Designing a minibinder against Romboutsia dUTP diphosphatase

The target was dUTP diphosphatase from Romboutsia, with this sequence: MNNKVIDFTYALEKQKTFSKLLEDKKGIKQPSDIYNVPYSFILGLNSELYEIVNAAKMHKSYSKEKIDRDHVIEECADLLSWIGNTANFLEVKLITEVQEIQITAPEVIVVSLNDKINRLTWKKRVARYTLTDKILPLFVELIYSLGFDLNDLEEAYHKKMDKNILELEQGIWRN

The starting binder was a 69-residue miniprotein: MTKRQFLDISGQFAVDEIDKNESLSDEEFNERVKAAKKLFKEQADANEGKDLAVVLKEAQKIALEAFAN

Predicted starting complex, target first:
């Protein structure tokens, strides 16, 4: 089996740009802590994870509503934004090599992601491992399980972040 | 136990045990985790077809002795 390299460096760079703009325009500063991951990152990651659940209607087996796939991939891009923010806080590259990407039901992957997100620890160096070796591969598997590829994700990410940056520059951005 | 489950469990074990050595720099920690992951990959590959739950306990013992101190 060939190894695959997962690389979300573009999200690291874009989130740094956005964070700087937030500081310049709104005075909002990134958390800084030598030792532990702020719970706000864990809560932000889980919040966006469950927005994907909502958009894809994973928890509503009785629902017959059409799934808005543009909304689903947009929520995936929002999760990538939080992954990027978390990686920037942890000072870690969003690059990892995986042995095999296994795709299963998206709800199974979501439960696994929730578990690994909650395991982000007080110590940054352990959290770096959890983010790169556990969360990133599961996130990629989620994208594929929802019927997207990584090009779809990157396109949606830039579209969303370019909109956010424009709105922040114009003074109309909402959290 | 699947190979993925084996690598997931063993990797987490190694990270947790190596992290207990508070004298390690972050760079030393990362190098030991990388070496432990390589060991676990080699163990899984060498024992294809065997009950990996049994292999896990021996692999964890080796990694603890080699990398956690």
């Amino acid at each position: 089996m060939n190894n695959k390299v997962i690389d979300f460096t573009y999200a690291l760079e874009k989130q740094k740009t956005f964070s700087k703009l937030l500081e310049d325009k709104k005075g909002i500063k990134q958390p800084s802590d030598i030792y532990n991951v702020p719970y706000s990152f864990i809560l932000g990651l889980n919040s966006e994870l469950y927005e994907i659940v909502n958009a894809a209607k994973m928890h509503k087996s009785y629902s017959k509503e059409k799934i808005d796939r543009d909304h689903v991939i947009e929520e995936c891009a929002d999760l990538l934004s939080w992954i990027g923010n978390t990686a920037n806080f942890l000072e870690v590259k969003l690059i990892t090599e995986v042995q095999e990407i296994q795709i299963t039901a998206p709800e199974v992957i979501v439960v696994s992601l929730n578990d690994k997100i909650n395991r982000l620890t007080w110590k940054k160096r352990v959290a770096r491992y959890t983010l790169t070796d556990k969360i990133l591969p599961l996130f990629v598997e989620l994208i594929y399980s929802l019927g997207f590829d990584l090009n779809d994700l990157e396109e949606a990410y830039h579209k969303k972040m370019d909109k956010n940056i424009l709105e922040l520059e114009q003074g109309i951005w909402r959290n | 136990m699947t190979k993925r489950q084996f690598l997931d469990i063993s990797g987490q074990f190694a990270v947790d045990e190596i992290d207990k050595n508070e004298s390690l720099s972050d760079e030393e920690f990362n190098e030991r985790v990388k070496a432990a992951k390589k060991l676990f990959k080699e163990q899984a590959d060498a024992n294809e077809g065997k009950d990996l739950a049994v292999v896990l306990k021996e692999a964890q013992k080796i990694a603890l002795e080699a990398f956690a101190n």

All structures and binding effects described here are computed predictions, and only experiments could confirm them.

The first round made four changes to the binder: Q12->R and D16->Y in helix 1, E22->R in the following loop, and V33->I in helix 2. Predicted affinity fell sharply, and the variant could not be placed reliably on the target. V33 had rested against the target's Y129, while the other three only grazed a patch that includes R119, K123, R125 and K134. Adding arginines and removing acids beside so much positive charge may have caused repulsion, though no single change could be blamed.

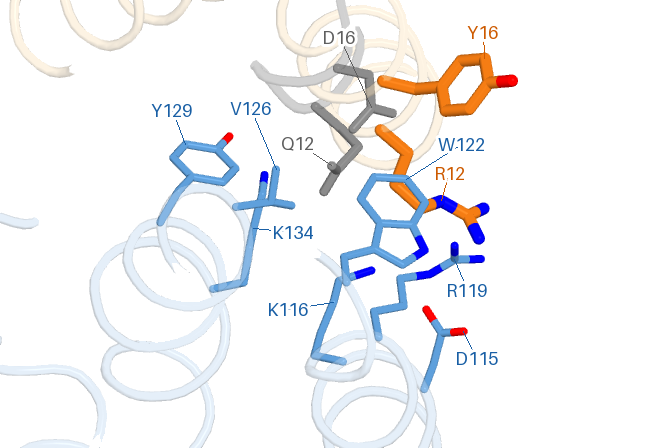
Binder changes Q12->R and D16->Y near the target's K116, R119, V126 and K134, with old side chains in gray, new ones in orange and target residues in blue. Here and below, any dashes link polar atoms that lie close in one sampled model; the text counts only contacts that most of the models share.

Round two went back to the starting design and combined V15->K, I18->L, D19->S and F29->Y. This set was predicted to be severely damaging, again with no convincing bound arrangement. The binder's D19 had formed salt bridges with the target's K123 and R125, which serine cannot do. Lysine also put a charge where V15 had nestled against the target's V126 and Y129. Either could have hurt, as could the changes at F29 and I18, both neighbors of the target's R125.

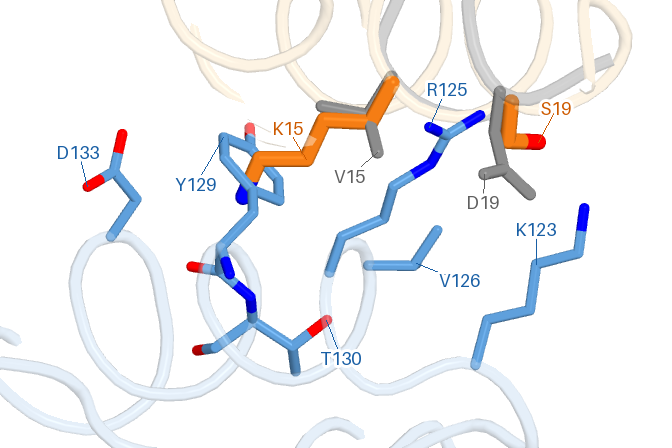
D19->S and V15->K, overlaid on the earlier design's pose, with the target's K123, R125, V126 and Y129.

Round three tried V15->L, N21->Y, L24->R and F29->I. The result was far inferior to the starting design by the score, and its position on the target was uncertain. The binder's N21 and L24 had made backbone hydrogen bonds with the target's R125, and F29 had lain against the same arginine. Disturbing those surroundings all at once was a plausible cause, although the larger side chain at position 15 could also have contributed.

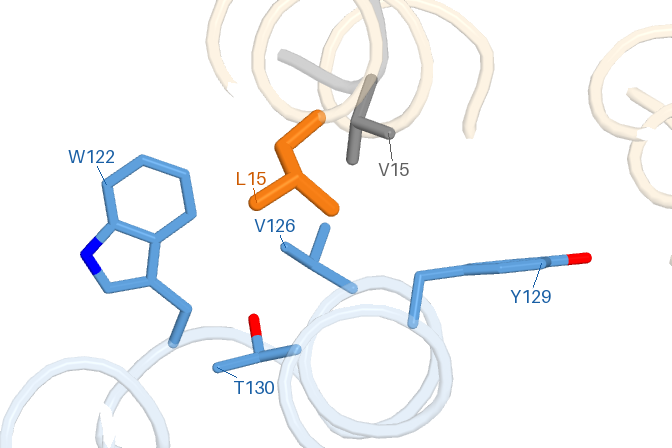
V15->L beside the target's W122, V126, Y129 and T130.

Round four made the single change V33->L in helix 2, and it was predicted to be advantageous. Leucine leaned on the target's Y129 as valine had, keeping a nonpolar group against the ring. Elsewhere, the binder's Q12 gained a backbone hydrogen bond with Y129 and its L7 met the target's Q99, while D8 lost its salt bridge to the target's K116 and D26 let go of the target's R125. The longer side chain may have shifted how the binder sat, but this mixed exchange offered no clear explanation. The L33 variant became the current lead.

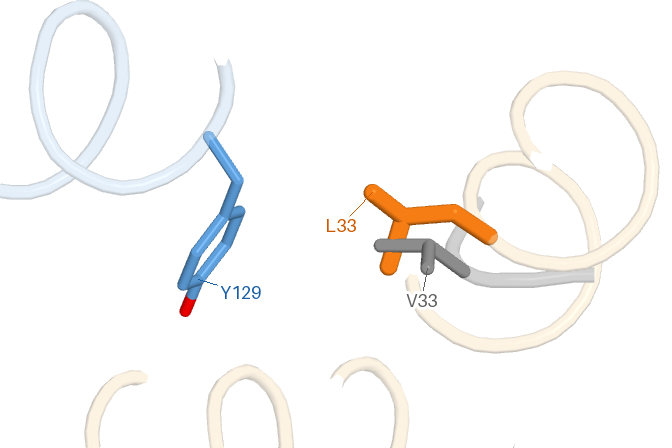
V33->L next to the target's Y129.

With V15->F in round five, predicted affinity fell. The phenylalanine on helix 1 kept valine's contacts with the target's V126 and Y129 and reached R125 as well. However, the binder's D8 lost its salt bridge and backbone hydrogen bond with the target's K134, and D19 no longer lay against the target's K123. The bulky ring may have nudged the helix out of place, at a cost that new interactions from G11 and D26 did not repay.

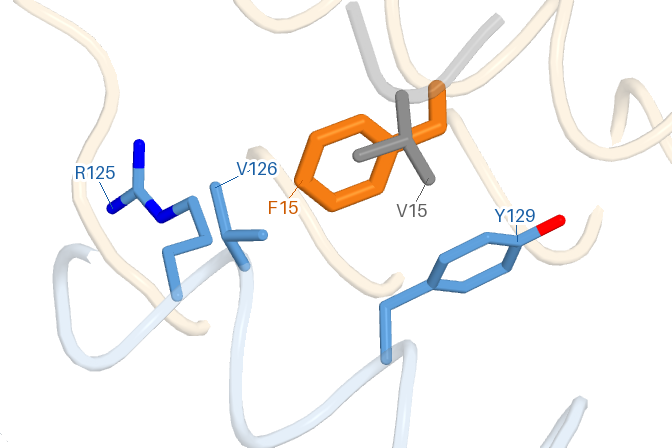
V15->F among the target's R125, V126 and Y129.

Round six tested G11->S, also in helix 1, and it was inferior to the current lead by the score. Glycine had hardly reached the target's Y129, whereas the serine hydroxyl hydrogen-bonded to both Y129 and K134. The binder's D8 and D26 recovered some contacts, but Q12 lost its backbone bond with Y129 and L7 left the target's Q99. The new hydrogen bonds thus came as part of a trade, and the contacts alone did not show why it was unfavorable.

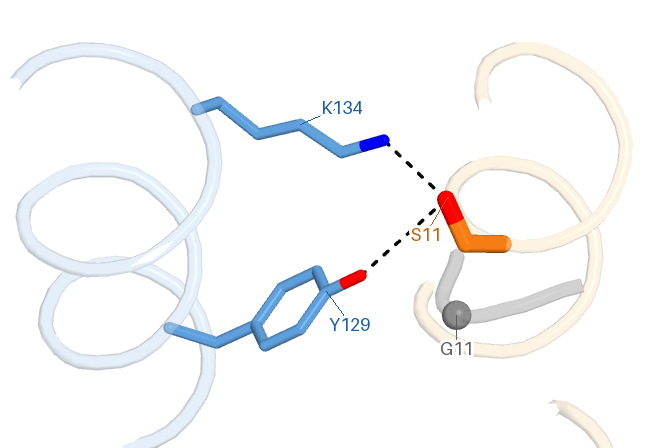
G11->S with the target's Y129 and K134.

In round seven, D8->Y in helix 1 was predicted to destabilize the complex. Tyrosine kept the backbone hydrogen bond with the target's K134 and lay against that lysine, but it could not replace the aspartate's salt bridge. With no shifts elsewhere, the simplest inference was that negative charge served this position better than an aromatic surface.

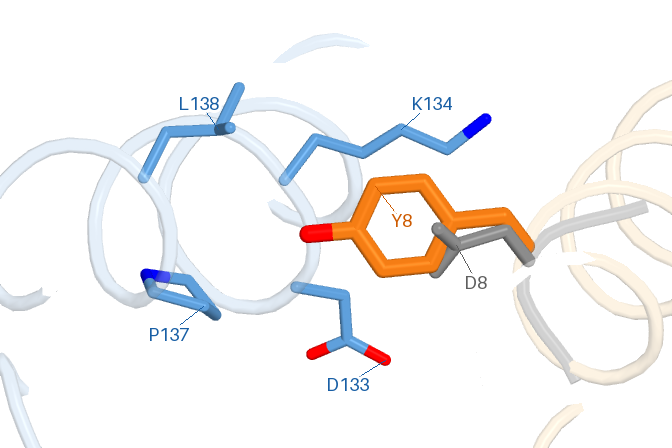
D8->Y near the target's D133, K134, P137 and L138.

Round eight introduced G11->E, which was predicted to be damaging. Where glycine had offered almost no contact, glutamate made a hydrogen bond to the target's Y129 and a salt bridge to K134. The binder's R4, D8 and D26 picked up interactions too, but D8 and Q12 lost their backbone hydrogen bonds with those same two target residues, and L7 again left Q99. As with serine, making room for a side chain here may have disturbed the close approach of helix 1.

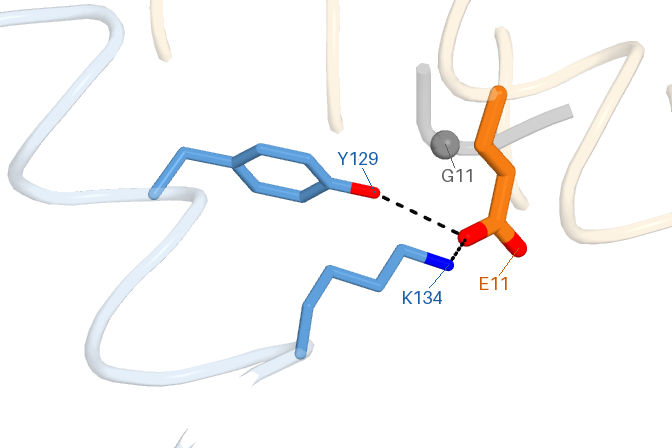
G11->E with the target's Y129 and K134.

Round nine tried F29->Y in helix 2, this time alone, and predicted affinity dropped steeply. The ring still sat against the target's R125, but the binder's N21 lost its backbone hydrogen bond with that arginine. Tyrosine differs by only a hydroxyl, so the size of the effect suggested a snug site with little room for an extra polar group.

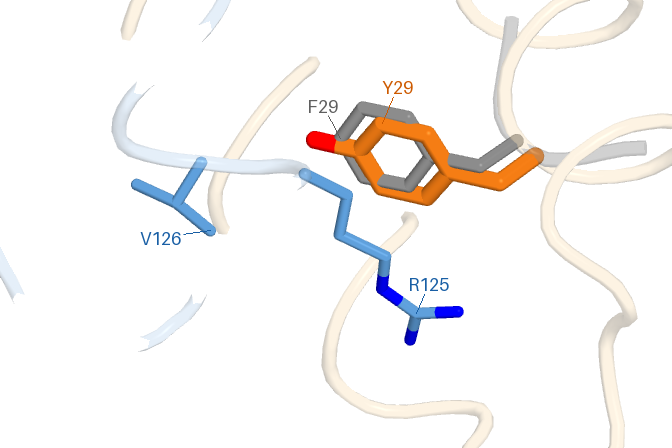
F29->Y beside the target's R125 and V126.

The change in round ten, D26->Q in helix 2, was predicted to destabilize the complex. The aspartate's salt bridge with the target's R128 became a hydrogen bond from a neutral amide. Although the partners stayed in touch, the charge attraction was gone, which probably accounted for the loss.

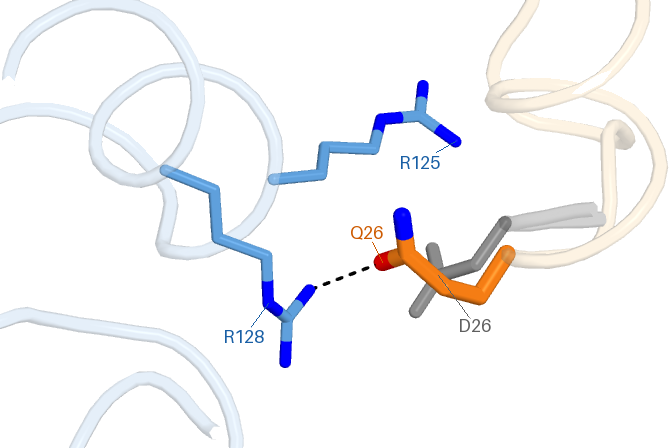
D26->Q near the target's R125 and R128.

Round eleven combined R4->M, I18->G, E22->Q and K41->R. Together they were predicted to be highly damaging, and no dependable model of the complex emerged. The binder's R4 had touched the target's Q102 and formed a salt bridge with E141, a pairing unavailable to methionine. Glycine at position 18 could have loosened helix 1, E22->Q removed an acid near the target's K123 and R125, and K41->R altered a contact with the target's Q99. Their separate effects remained unknown.

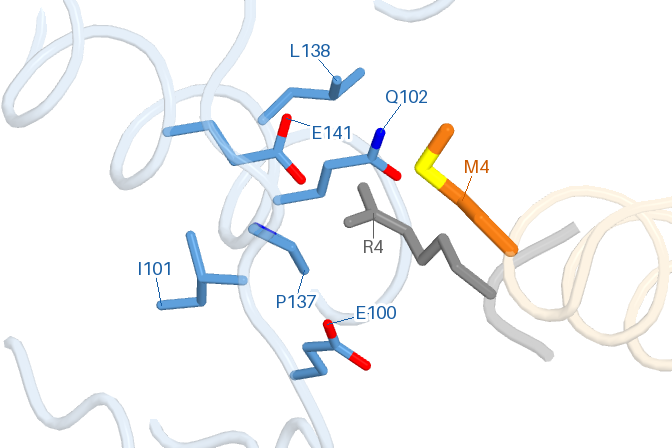
R4->M near the target's Q102, L138 and E141.

Round twelve tested F29->L, which was far inferior to the current lead by the score. Phenylalanine had rested on the target's R125, but with leucine the binder found no well-defined placement. A flat aromatic ring can support an arginine in a way that a branched aliphatic group cannot. Together with the tyrosine result, this suggested that the site needed both the ring and its unsubstituted, nonpolar edge.

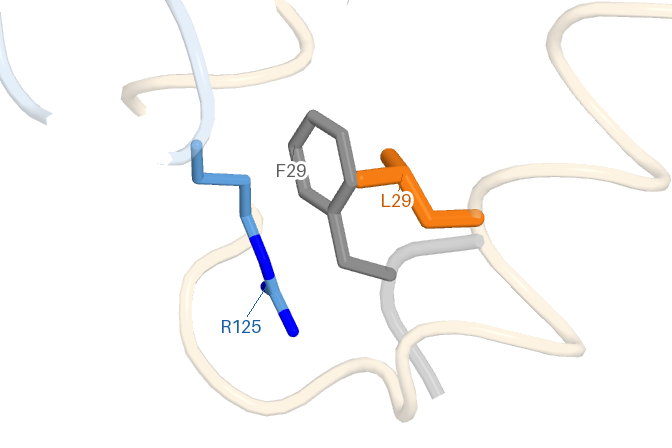
F29->L next to the target's R125.

In round thirteen, L7->R in helix 1 was predicted to be tolerated, with essentially no change in affinity. Arginine lay against the target's Q99 as leucine had, and the binder's R4 added a hydrogen bond to the target's Q102. The long stem of arginine could apparently stand in for leucine at this spot. With no gain to show, the current lead kept L7.

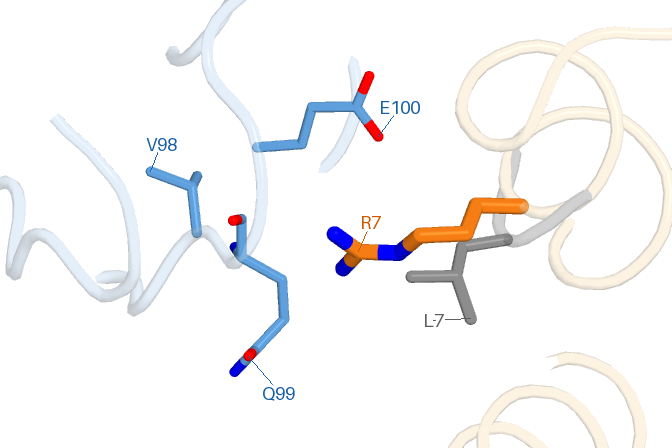
L7->R beside the target's V98, Q99 and E100.

Round fourteen made the change V15->A, and predicted affinity fell a long way. Alanine still touched the target's Y129 but no longer reached V126. The binder's L7 also lost its contact, and gains at D8 and K37 did not compensate. Since both alanine and phenylalanine fared worse, position 15 seemed to call for a nonpolar group about the size of valine.

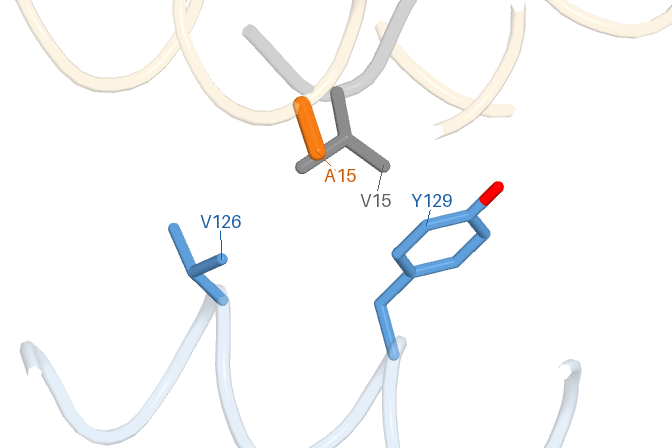
V15->A with the target's V126 and Y129.

Round fifteen brought together G11->S and Q12->D in helix 1, L24->V in the loop and A66->E in helix 3. The combination was predicted to stabilize the complex, and it became the current lead. In place of glutamine's backbone hydrogen bond with the target's Y129, D12 formed salt bridges with the target's K116, R119 and K134. S11 hydrogen-bonded to Y129 and K134, V24 preserved the backbone bond with the target's R125, and position 66 had no lasting contact before or after.

Neighboring binder residues responded as well: D8 regained K116, D16 paired with R119 and D26 settled against R125, while R4 and L7 drew away from the target's Q102 and Q99. An aspartate facing a cluster of positive charges was an appealing explanation, especially as G11->S alone had been unfavorable. Still, Q12->D was never tested by itself, so the credit belonged to the whole set.

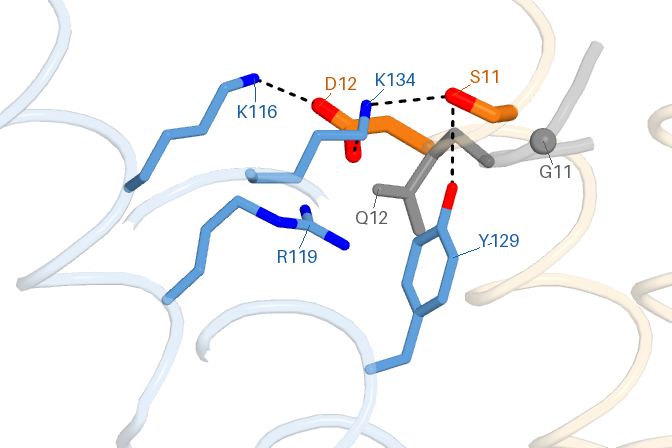
Q12->D and G11->S with the target's K116, R119, Y129 and K134.

Round sixteen applied L33->V, restoring the original residue, and predicted affinity rose, so the change was kept. Valine rested on the target's Y129 just as leucine had, and the binder's D16 gained a contact with the target's W122. Leucine had been preferred in round four, so neither residue was better in every setting. The best fit probably depended on the rest of the binder, which had since changed.

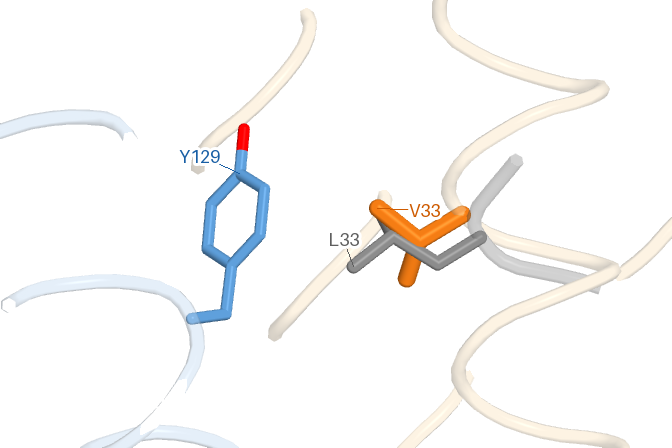
L33->V next to the target's Y129.

That last variant was the best overall, far superior to the start by the score and with a confidently modelled interface. It differed from the starting binder by G11->S, Q12->D, L24->V and A66->E.

Its sequence was: MTKRQFLDISSDFAVDEIDKNESVSDEEFNERVKAAKKLFKEQADANEGKDLAVVLKEAQKIALEEFAN

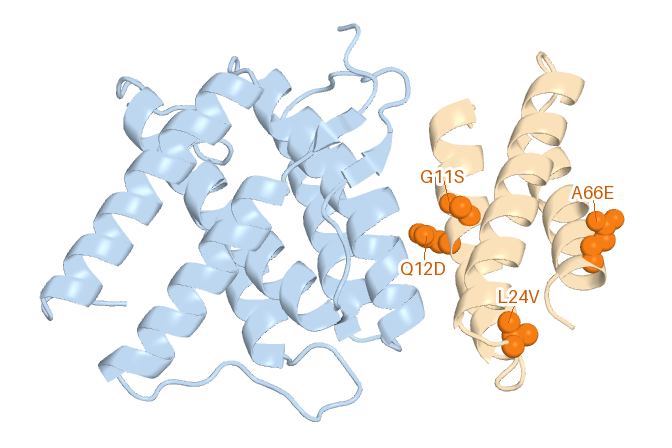
The whole final complex, with the target in pale blue, the binder in pale orange and side chains that differ from the start as orange spheres.

For this target, the predictions favored acidic side chains facing its lysines and arginines. The binder's D8, D12 and D16 covered the target's K116, R119 and K134, while D19, E22 and D26 covered K123, R125 and R128. Neutral replacements at positions 8 and 26 each lowered predicted affinity. Binder R4 and K37 supplied the opposite charge for the target's E141 and D133.

Among those charges, the predictions favored closely fitted nonpolar groups on the binder: valine at 15 against the target's V126 and Y129, phenylalanine at 29 against R125 and V126, and valine or leucine at 33 against Y129, with valine preferred in the final setting. The binder's loop also held R125 through backbone hydrogen bonds at positions 21 and 24, while position 7 accepted either leucine or arginine. The computed results argued against shrinking V15 or making it bulky, replacing F29 even with close relatives, stripping acids from the interface, and adding serine or glutamate at position 11 as a lone change.